Biochemist: The starting design is an 88-residue minibinder against a flavodoxin domain-containing protein from Actinomycetes.

Target: MRVLICTAGRHGATDTLGQEMARVFEHDGVDVDIRVPESVIRVDGYDALIIGSAVYSDRWLPAAKALVDRVSRSPHPPVWLFSCGPLHSSDRPVNVTSDAAHAAEQLHCVAHRTFPGKLDPEGLSAGERQIFDNSGAVAGDFRDWVGVCDWAREILACLTAGTPGS

Starting binder: MYNNFEEIKSKLSPKVREKIKEIRKEDPDGEGDYYSVYFDDGNFSAALSEEVIKAIENGELSSDFEDYDEEIIEILKEVIRVIKELER

Predicted structure:
Amino acid sequence: MRVLICTAGRHGATDTLGQEMARVFEHDGVDVDIRVPESVIRVDGYDALIIGSAVYSDRWLPAAKALVDRVSRSPHPPVWLFSCGPLHSSDRPVNVTSDAAHAAEQLHCVAHRTFPGKLDPEGLSAGERQIFDNSGAVAGDFRDWVGVCDWAREILACLTAGTPGS
Amino acid sequence: MYNNFEEIKSKLSPKVREKIKEIRKEDPDGEGDYYSVYFDDGNFSAALSEEVIKAIENGELSSDFEDYDEEIIEILKEVIRVIKELER
């Protein structure tokens, strides 16, 4: 069983969520590839595809949206989606972004989840810092590792349904 | 149908052109562009982002590019060259 995880992020939080999902899958003997969305050229060799994007100013990153477009026009395995945003973000990760909703519709995804992320002002560009300063957002690490692991186990249960002893 | 593929197509070699189903100029945010290359083999598509172009032009073969075989790389090199020529 092979799973592809594609994460788009600017500051590492989204990537670490993908890495934690990979650890859960690999612990159960699943082969996992983690790739940046831009480099993906085919997905037909995988049993599942997980696409995650950081949410920045209420948007997914362009590379993730471009991957969704390409995958939607190709044969693809079942797809799970996630959004990674600051927990306290005024960008409202509780409300699914239009980009995430559109991606879910384009791919007929199995599920979409929103997870809190990490916001470190030291890693922001000058423009991003100005947006941060004006938004009322709070710096911190809000990643929900238990929630991410539980979701990875839900995905694994879907993939192993009807295949005992693998 | 009015798209960039017809202009790019006219400058591709016949061998490369027959391997490509479509080239689309993607603008997911209205700010930037990716060219996406859809191969005649419907299982393949490539995004020609700045990072991908650099990797292909420099011959860097990180694990992110394991699925790029020599034929795909040669096709993409020609497409990149033609796109850069048209955008000059």

How does it sit?

Structural biologist: Nothing here has been made or assayed; structures and binding effects alike are computed. The binder's sheet faces the target's helix around Ala66 and Arg70. Binder Ser45 pairs backbones with target Ile41, which binder Phe44, Tyr68 and Ile72 surround, while binder Asp29 and Asp67 form salt bridges with target Lys65 and Arg35, respectively.

Biochemist: Tell me what the binder mutations Phe39→Met and Ala47→Asp do to predicted affinity.

Structural biologist: They lower it sharply. Both original strand residues only graze the target, and the variant has no reliable placement. Asp47 might be repelled by target Glu38, but losing Phe39 could also matter.

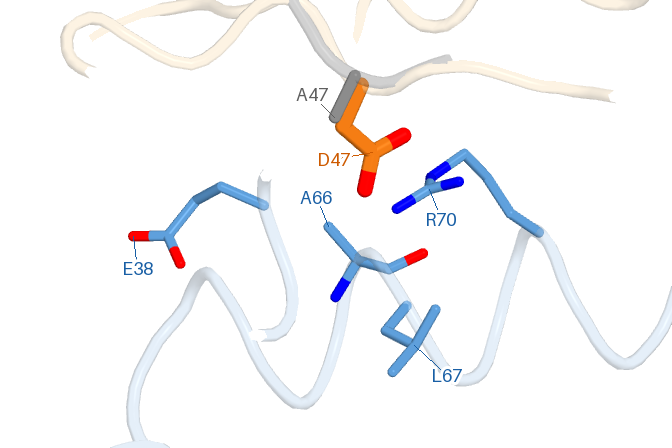
Ala47→Asp overlaid on the earlier pose near target Glu38, Ala66 and Arg70, with the old side chain gray, the new orange and target residues blue. The close-ups each come from a single predicted structure, whose polar contacts are dashed; the text counts only contacts that most of the models share.

Biochemist: Claim: the Arg24→Ile, Tyr34→Gln variant and the running best bind about equally. True or false?

Structural biologist: False; predicted binding is far worse. Originally, Arg24 rests against target Arg73, and Tyr34 covers target Pro62 and Ala66. Losing that aromatic cover may hurt, though the variant's position is too uncertain to tell.

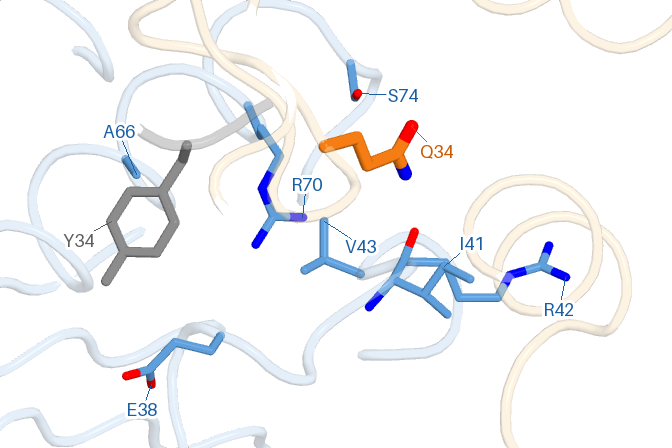
Tyr34→Gln overlaid on the earlier pose, with target Ile41, Ala66 and Arg70.

Biochemist: With Arg24→Lys and Phe44→Glu, would the binder hold on more firmly?

Structural biologist: No, about as firmly, by prediction. Lys24 keeps the like-charge contact with target Arg73. Glu44 still lies against target Ile41 and Arg42 and adds a salt bridge to the latter, perhaps offsetting the lost ring.

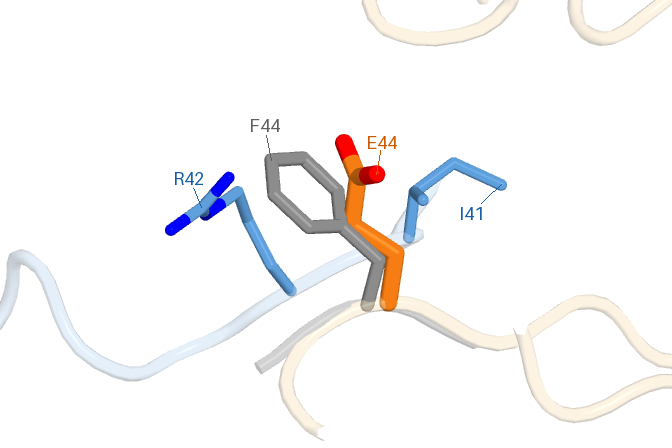
Phe44→Glu beside target Ile41 and Arg42.

Biochemist: What do Glu26→Tyr and Ile72→Leu do to affinity?

Structural biologist: They raise predicted affinity, and both enter the running best. Glu26 sits near the similarly charged target Asp69; Tyr26 instead lies across target Lys65, Ala66 and Asp69, hydrogen-bonding to the Lys65 backbone. Leu72 keeps touching target Ile41. The tyrosine's added surface may help, but its share isn't isolated.

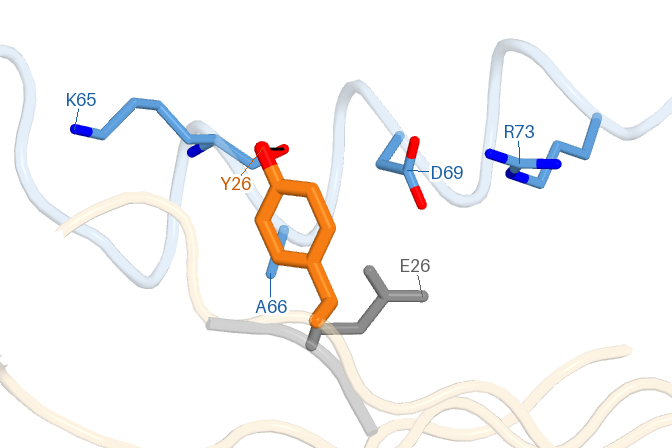
Glu26→Tyr with target Lys65, Ala66 and Asp69.

Biochemist: Claim: adding Ser36→Asn and Gly42→Pro leaves binding about equal. True?

Structural biologist: False; the variant is predicted to bind better, and both carry forward. Ser36 simply touches target Arg70, whereas Asn36's longer amide hydrogen-bonds to it and to the target's Ala66 backbone. Gly42 only skims the surface; Pro42 makes a backbone hydrogen bond with target Ser74. Either could contribute.

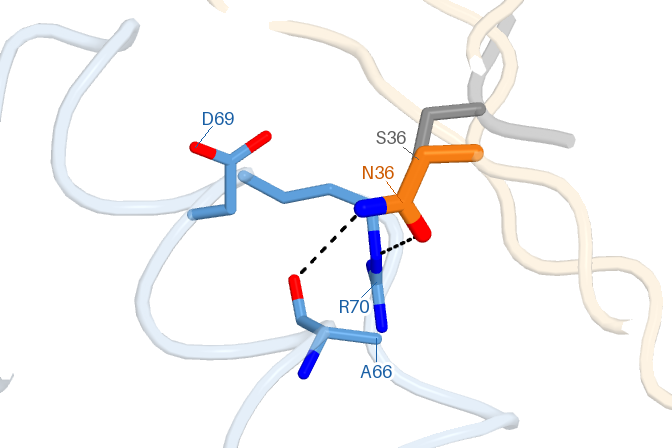
Ser36→Asn with target Ala66, Asp69 and Arg70.

Biochemist: Would Tyr26→Asp with Ala47→Phe give a firmer hold?

Structural biologist: Yes, a firmer predicted hold, making this the running best. Asp26 gives up the tyrosine's packing and puts a negative charge back near target Asp69. But where Ala47 hardly reaches, Phe47 spans target Glu38, Ala63, Ala66 and Arg70. I infer that covering those alanines and long side chains outweighs any cost.

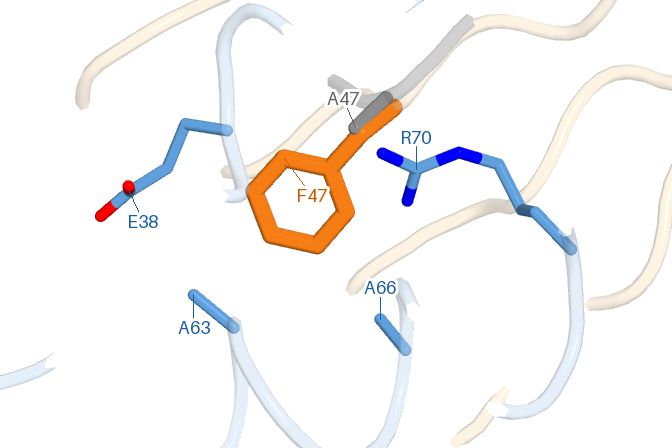
Ala47→Phe among target Glu38, Ala63, Ala66 and Arg70.

Biochemist: Tell me how Asn36→Asp and Phe44→Tyr affect affinity.

Structural biologist: They lower it in the prediction, so neither stays. Asp36 gains a salt bridge to target Arg70, but loses the hydrogen bond to the Ala66 backbone and sits near the acidic Asp69. Unlike an amide, a carboxylate cannot donate that bond, which may explain the drop. Tyr44 keeps target Ile41 and adds a hydrogen bond to Arg42.

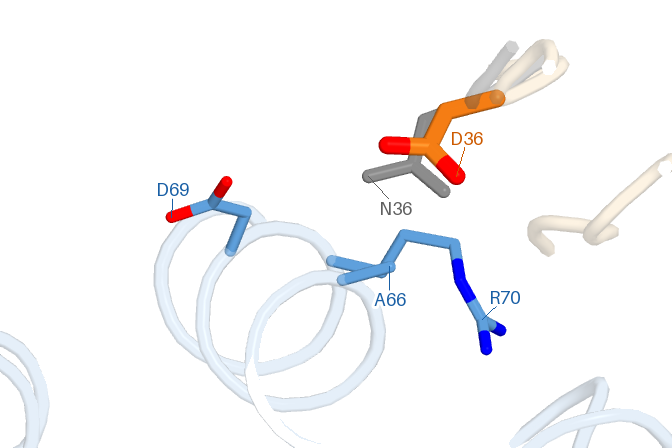
Asn36→Asp with target Ala66, Asp69 and Arg70.

Biochemist: True or false: Phe44→Met with Asp64→Ser roughly matches the running best?

Structural biologist: True, as modelled, and the running best stands. Met44 largely loses the ring's contact with target Ile41. Ser64 lets go of target Val36 but keeps the hydrogen bond to Ser39, which uses the binder's backbone. Neither original side chain seems essential.

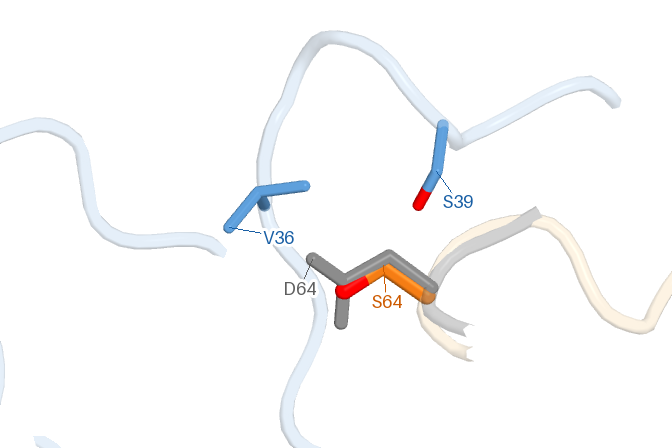
Asp64→Ser near target Val36 and Ser39.

Biochemist: Had this step been Glu22→Asp and Asp67→Glu, would the grip be firmer?

Structural biologist: No, the expected grip is similar, so neither is kept. Asp22 forms a salt bridge with target Arg73, where Glu22 has no lasting partner. Glu67 preserves the bridge to target Arg35, leaning on it instead of Ile41.

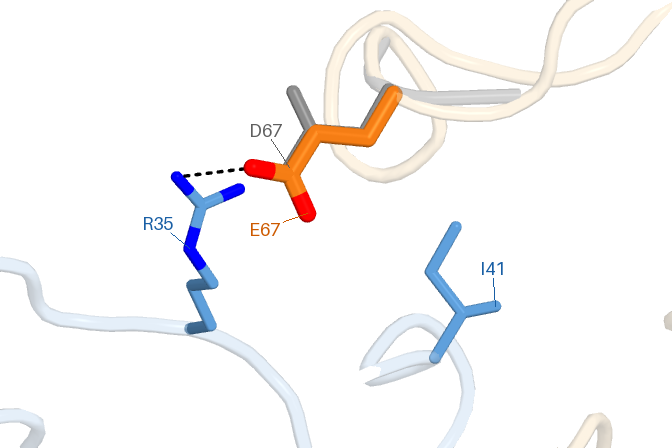
Asp67→Glu with target Arg35 and Ile41.

Biochemist: What does Glu22→Asp do when paired with Glu66→Lys?

Structural biologist: It leaves predicted affinity about unchanged, and the running best too. Neither position holds a stable target contact before or after, so the Asp22 bridge looks unreliable, and the charge reversal seems tolerated.

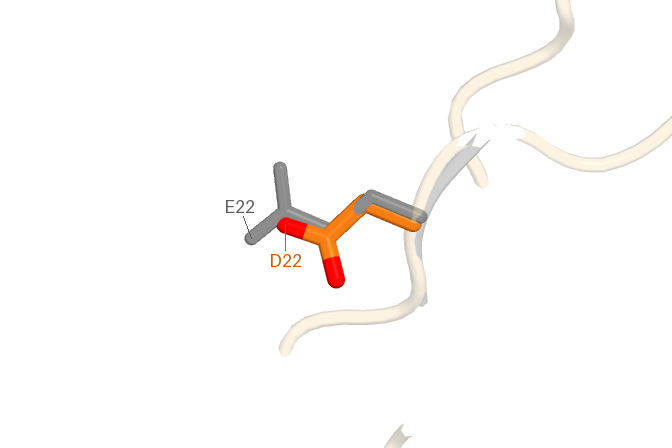
Glu22→Asp, with no target residue near enough to draw.

Biochemist: Claim: Phe47→Asn with Asp67→Asn binds about like the running best. Does it?

Structural biologist: No; computed binding is worse, and both are dropped. Asn47 hardly reaches the target patch that Phe47 covers. Asn67 loses the salt bridge to target Arg35, though it hydrogen-bonds to the Ser39 backbone. Lost packing and lost charge could both count.

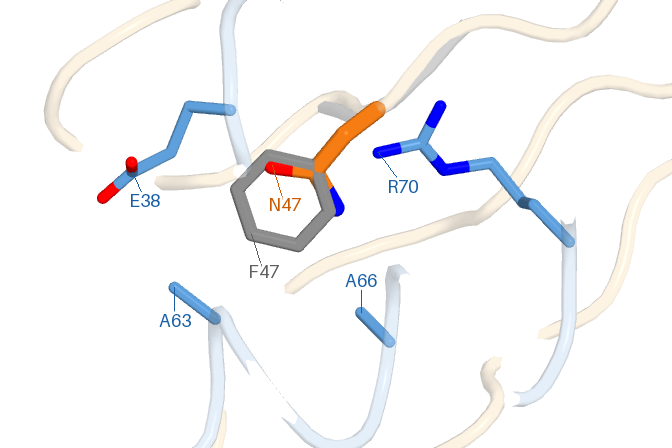
Phe47→Asn with target Glu38, Ala63, Ala66 and Arg70.

Biochemist: Would Phe44→Met and Phe47→Pro tighten the hold?

Structural biologist: No, they are predicted to loosen it, and neither stays. Met44 again slips off target Ile41, while Pro47 touches target Glu38 and Arg70 but misses Ala63 and Ala66. Since Met44 was tolerated earlier, position 47 is the likelier cause; proline also suits strands poorly.

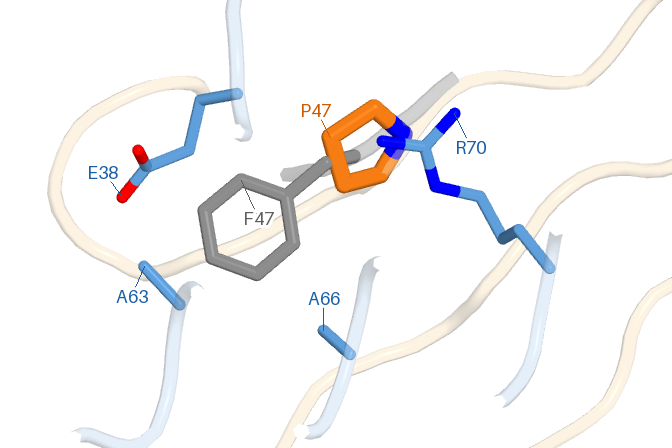
Phe47→Pro with target Glu38, Ala63, Ala66 and Arg70.

Biochemist: Tell me the effect of Glu31→Gln and Asp67→Glu.

Structural biologist: Predicted affinity is about level, so the running best stands. Gln31 gives up a salt bridge with target Arg10, which appears dispensable. Glu67 again leaves target Ile41 but keeps its bridge to Arg35.

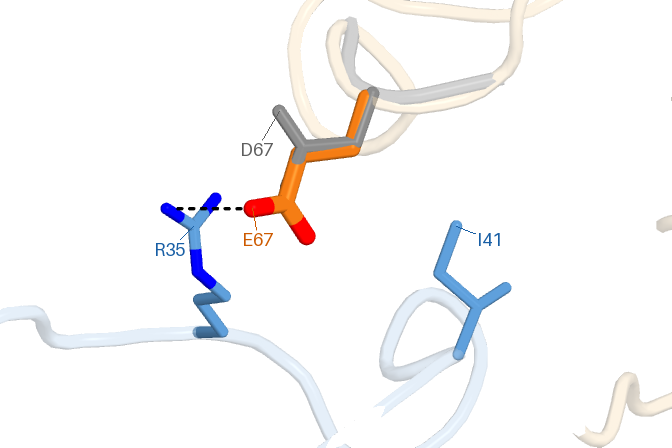
Asp67→Glu beside target Arg35 and Ile41.

Biochemist: True or false: Arg24→Lys with Asp33→Gly binds about as well as the running best?

Structural biologist: True, by prediction, and neither is adopted. Lys24 stops packing against target Arg73, though the positive charges remain close. Position 33 has no persistent target contact either way.

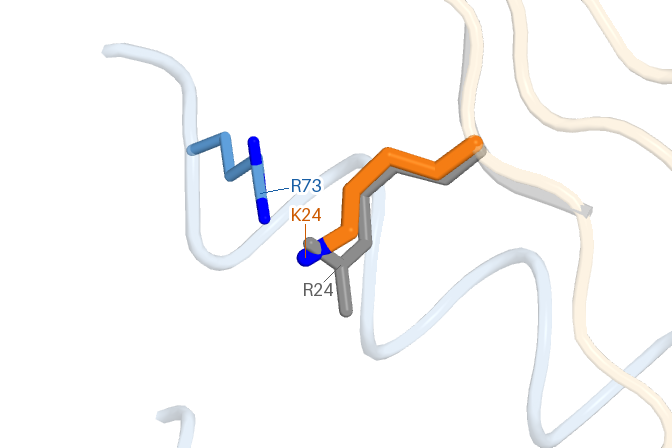
Arg24→Lys near target Arg73.

Biochemist: Would Arg24→Lys hold more firmly alongside Arg88→Gln?

Structural biologist: No, the modelled hold is much the same, so nothing carries forward. Lys24 again loses its packing on target Arg73, and the binder's terminal residue engages the target in neither form.

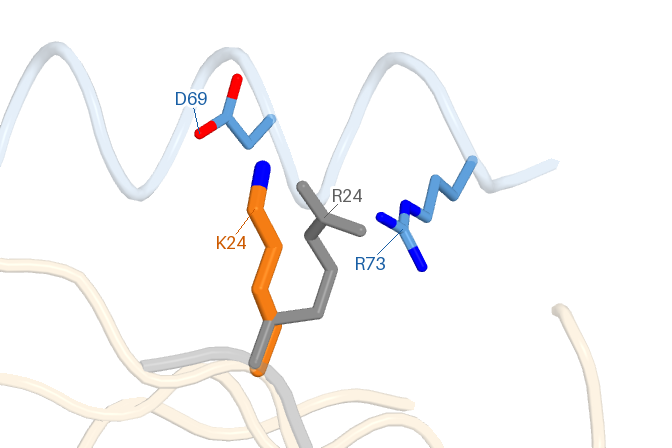
Arg24→Lys with target Asp69 and Arg73.

Biochemist: What do Asn36→Tyr and Tyr68→Phe do to affinity?

Structural biologist: They lower predicted affinity greatly and are discarded. Tyr36 lies against target Ala66, Asp69 and Arg70 without the amide's hydrogen bonds, and binder Tyr34 loses touch with Ala66, suggesting crowding. Phe68 still contacts target Ser39 and Ile41, although its missing hydroxyl could matter.

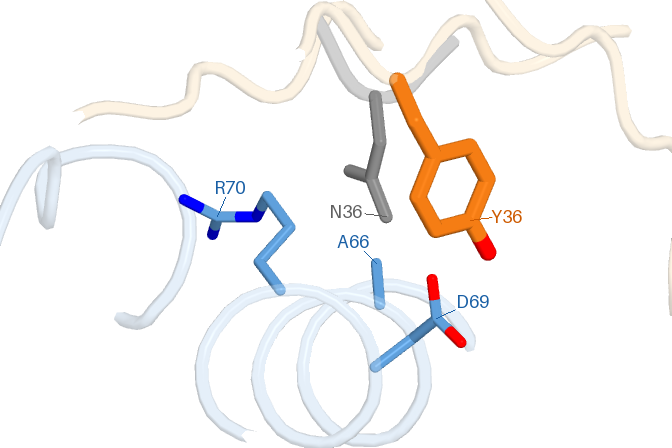
Asn36→Tyr with target Ala66, Asp69 and Arg70.

Biochemist: Claim: Asn43→Gly with Ser45→Glu binds about like the running best. True?

Structural biologist: False; predicted binding is far worse, and both are dropped. Gly43 loses Asn43's packing against target Asp44 and Pro75. Glu45 retains the backbone pairing with target Ile41 and contact with Arg70, adding a hydrogen bond to Ser74. The contacts don't fully explain so large a fall; a floppier loop or a crowded strand might.

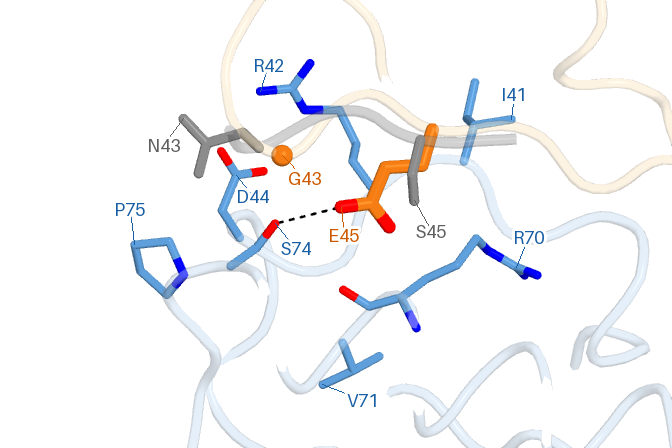
Ser45→Glu and Asn43→Gly with target Ile41, Asp44, Arg70, Ser74 and Pro75.

Biochemist: Which design comes out best overall?

Structural biologist: The one from the sixth step, carrying Glu26→Asp, Ser36→Asn, Gly42→Pro, Ala47→Phe and Ile72→Leu. It has a confidently modelled interface and is predicted to bind far better than the start.

Final binder: MYNNFEEIKSKLSPKVREKIKEIRKDDPDGEGDYYNVYFDDPNFSAFLSEEVIKAIENGELSSDFEDYDEELIEILKEVIRVIKELER

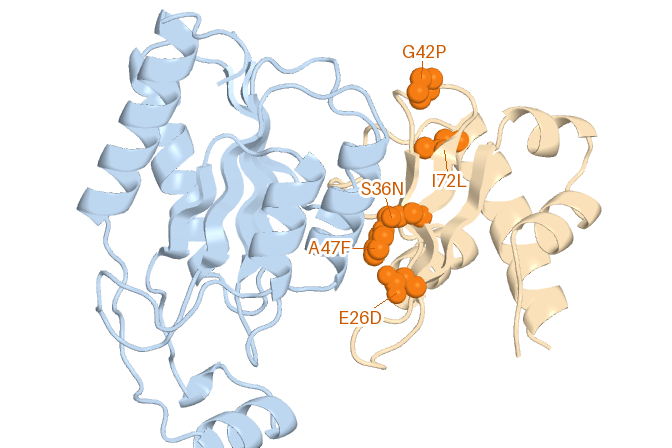
The final complex, target pale blue and binder pale orange, with side chains that differ from the start as orange spheres.

Biochemist: So what does this target want from a binder?

Structural biologist: With mutations always paired, individual credit remains an inference. The predictions favor a large aromatic at binder position 47, over target Ala63 and Ala66, and a compact amide at 36, hydrogen-bonding to the Ala66 backbone and Arg70. They favor keeping binder Tyr34 over target Pro62, along with Asn43 and a small Ser45 where the backbone pairs with target Ile41. Binder Tyr68 and Leu72 cover that isoleucine, and either acid at 67 serves target Arg35. Binder positions 22, 31, 33, 44, 64, 66 and 88 look more forgiving. The predictions argue against Asp, Asn or Pro at 47, an acid or bulky ring at 36, and counting on extra peripheral salt bridges to improve binding.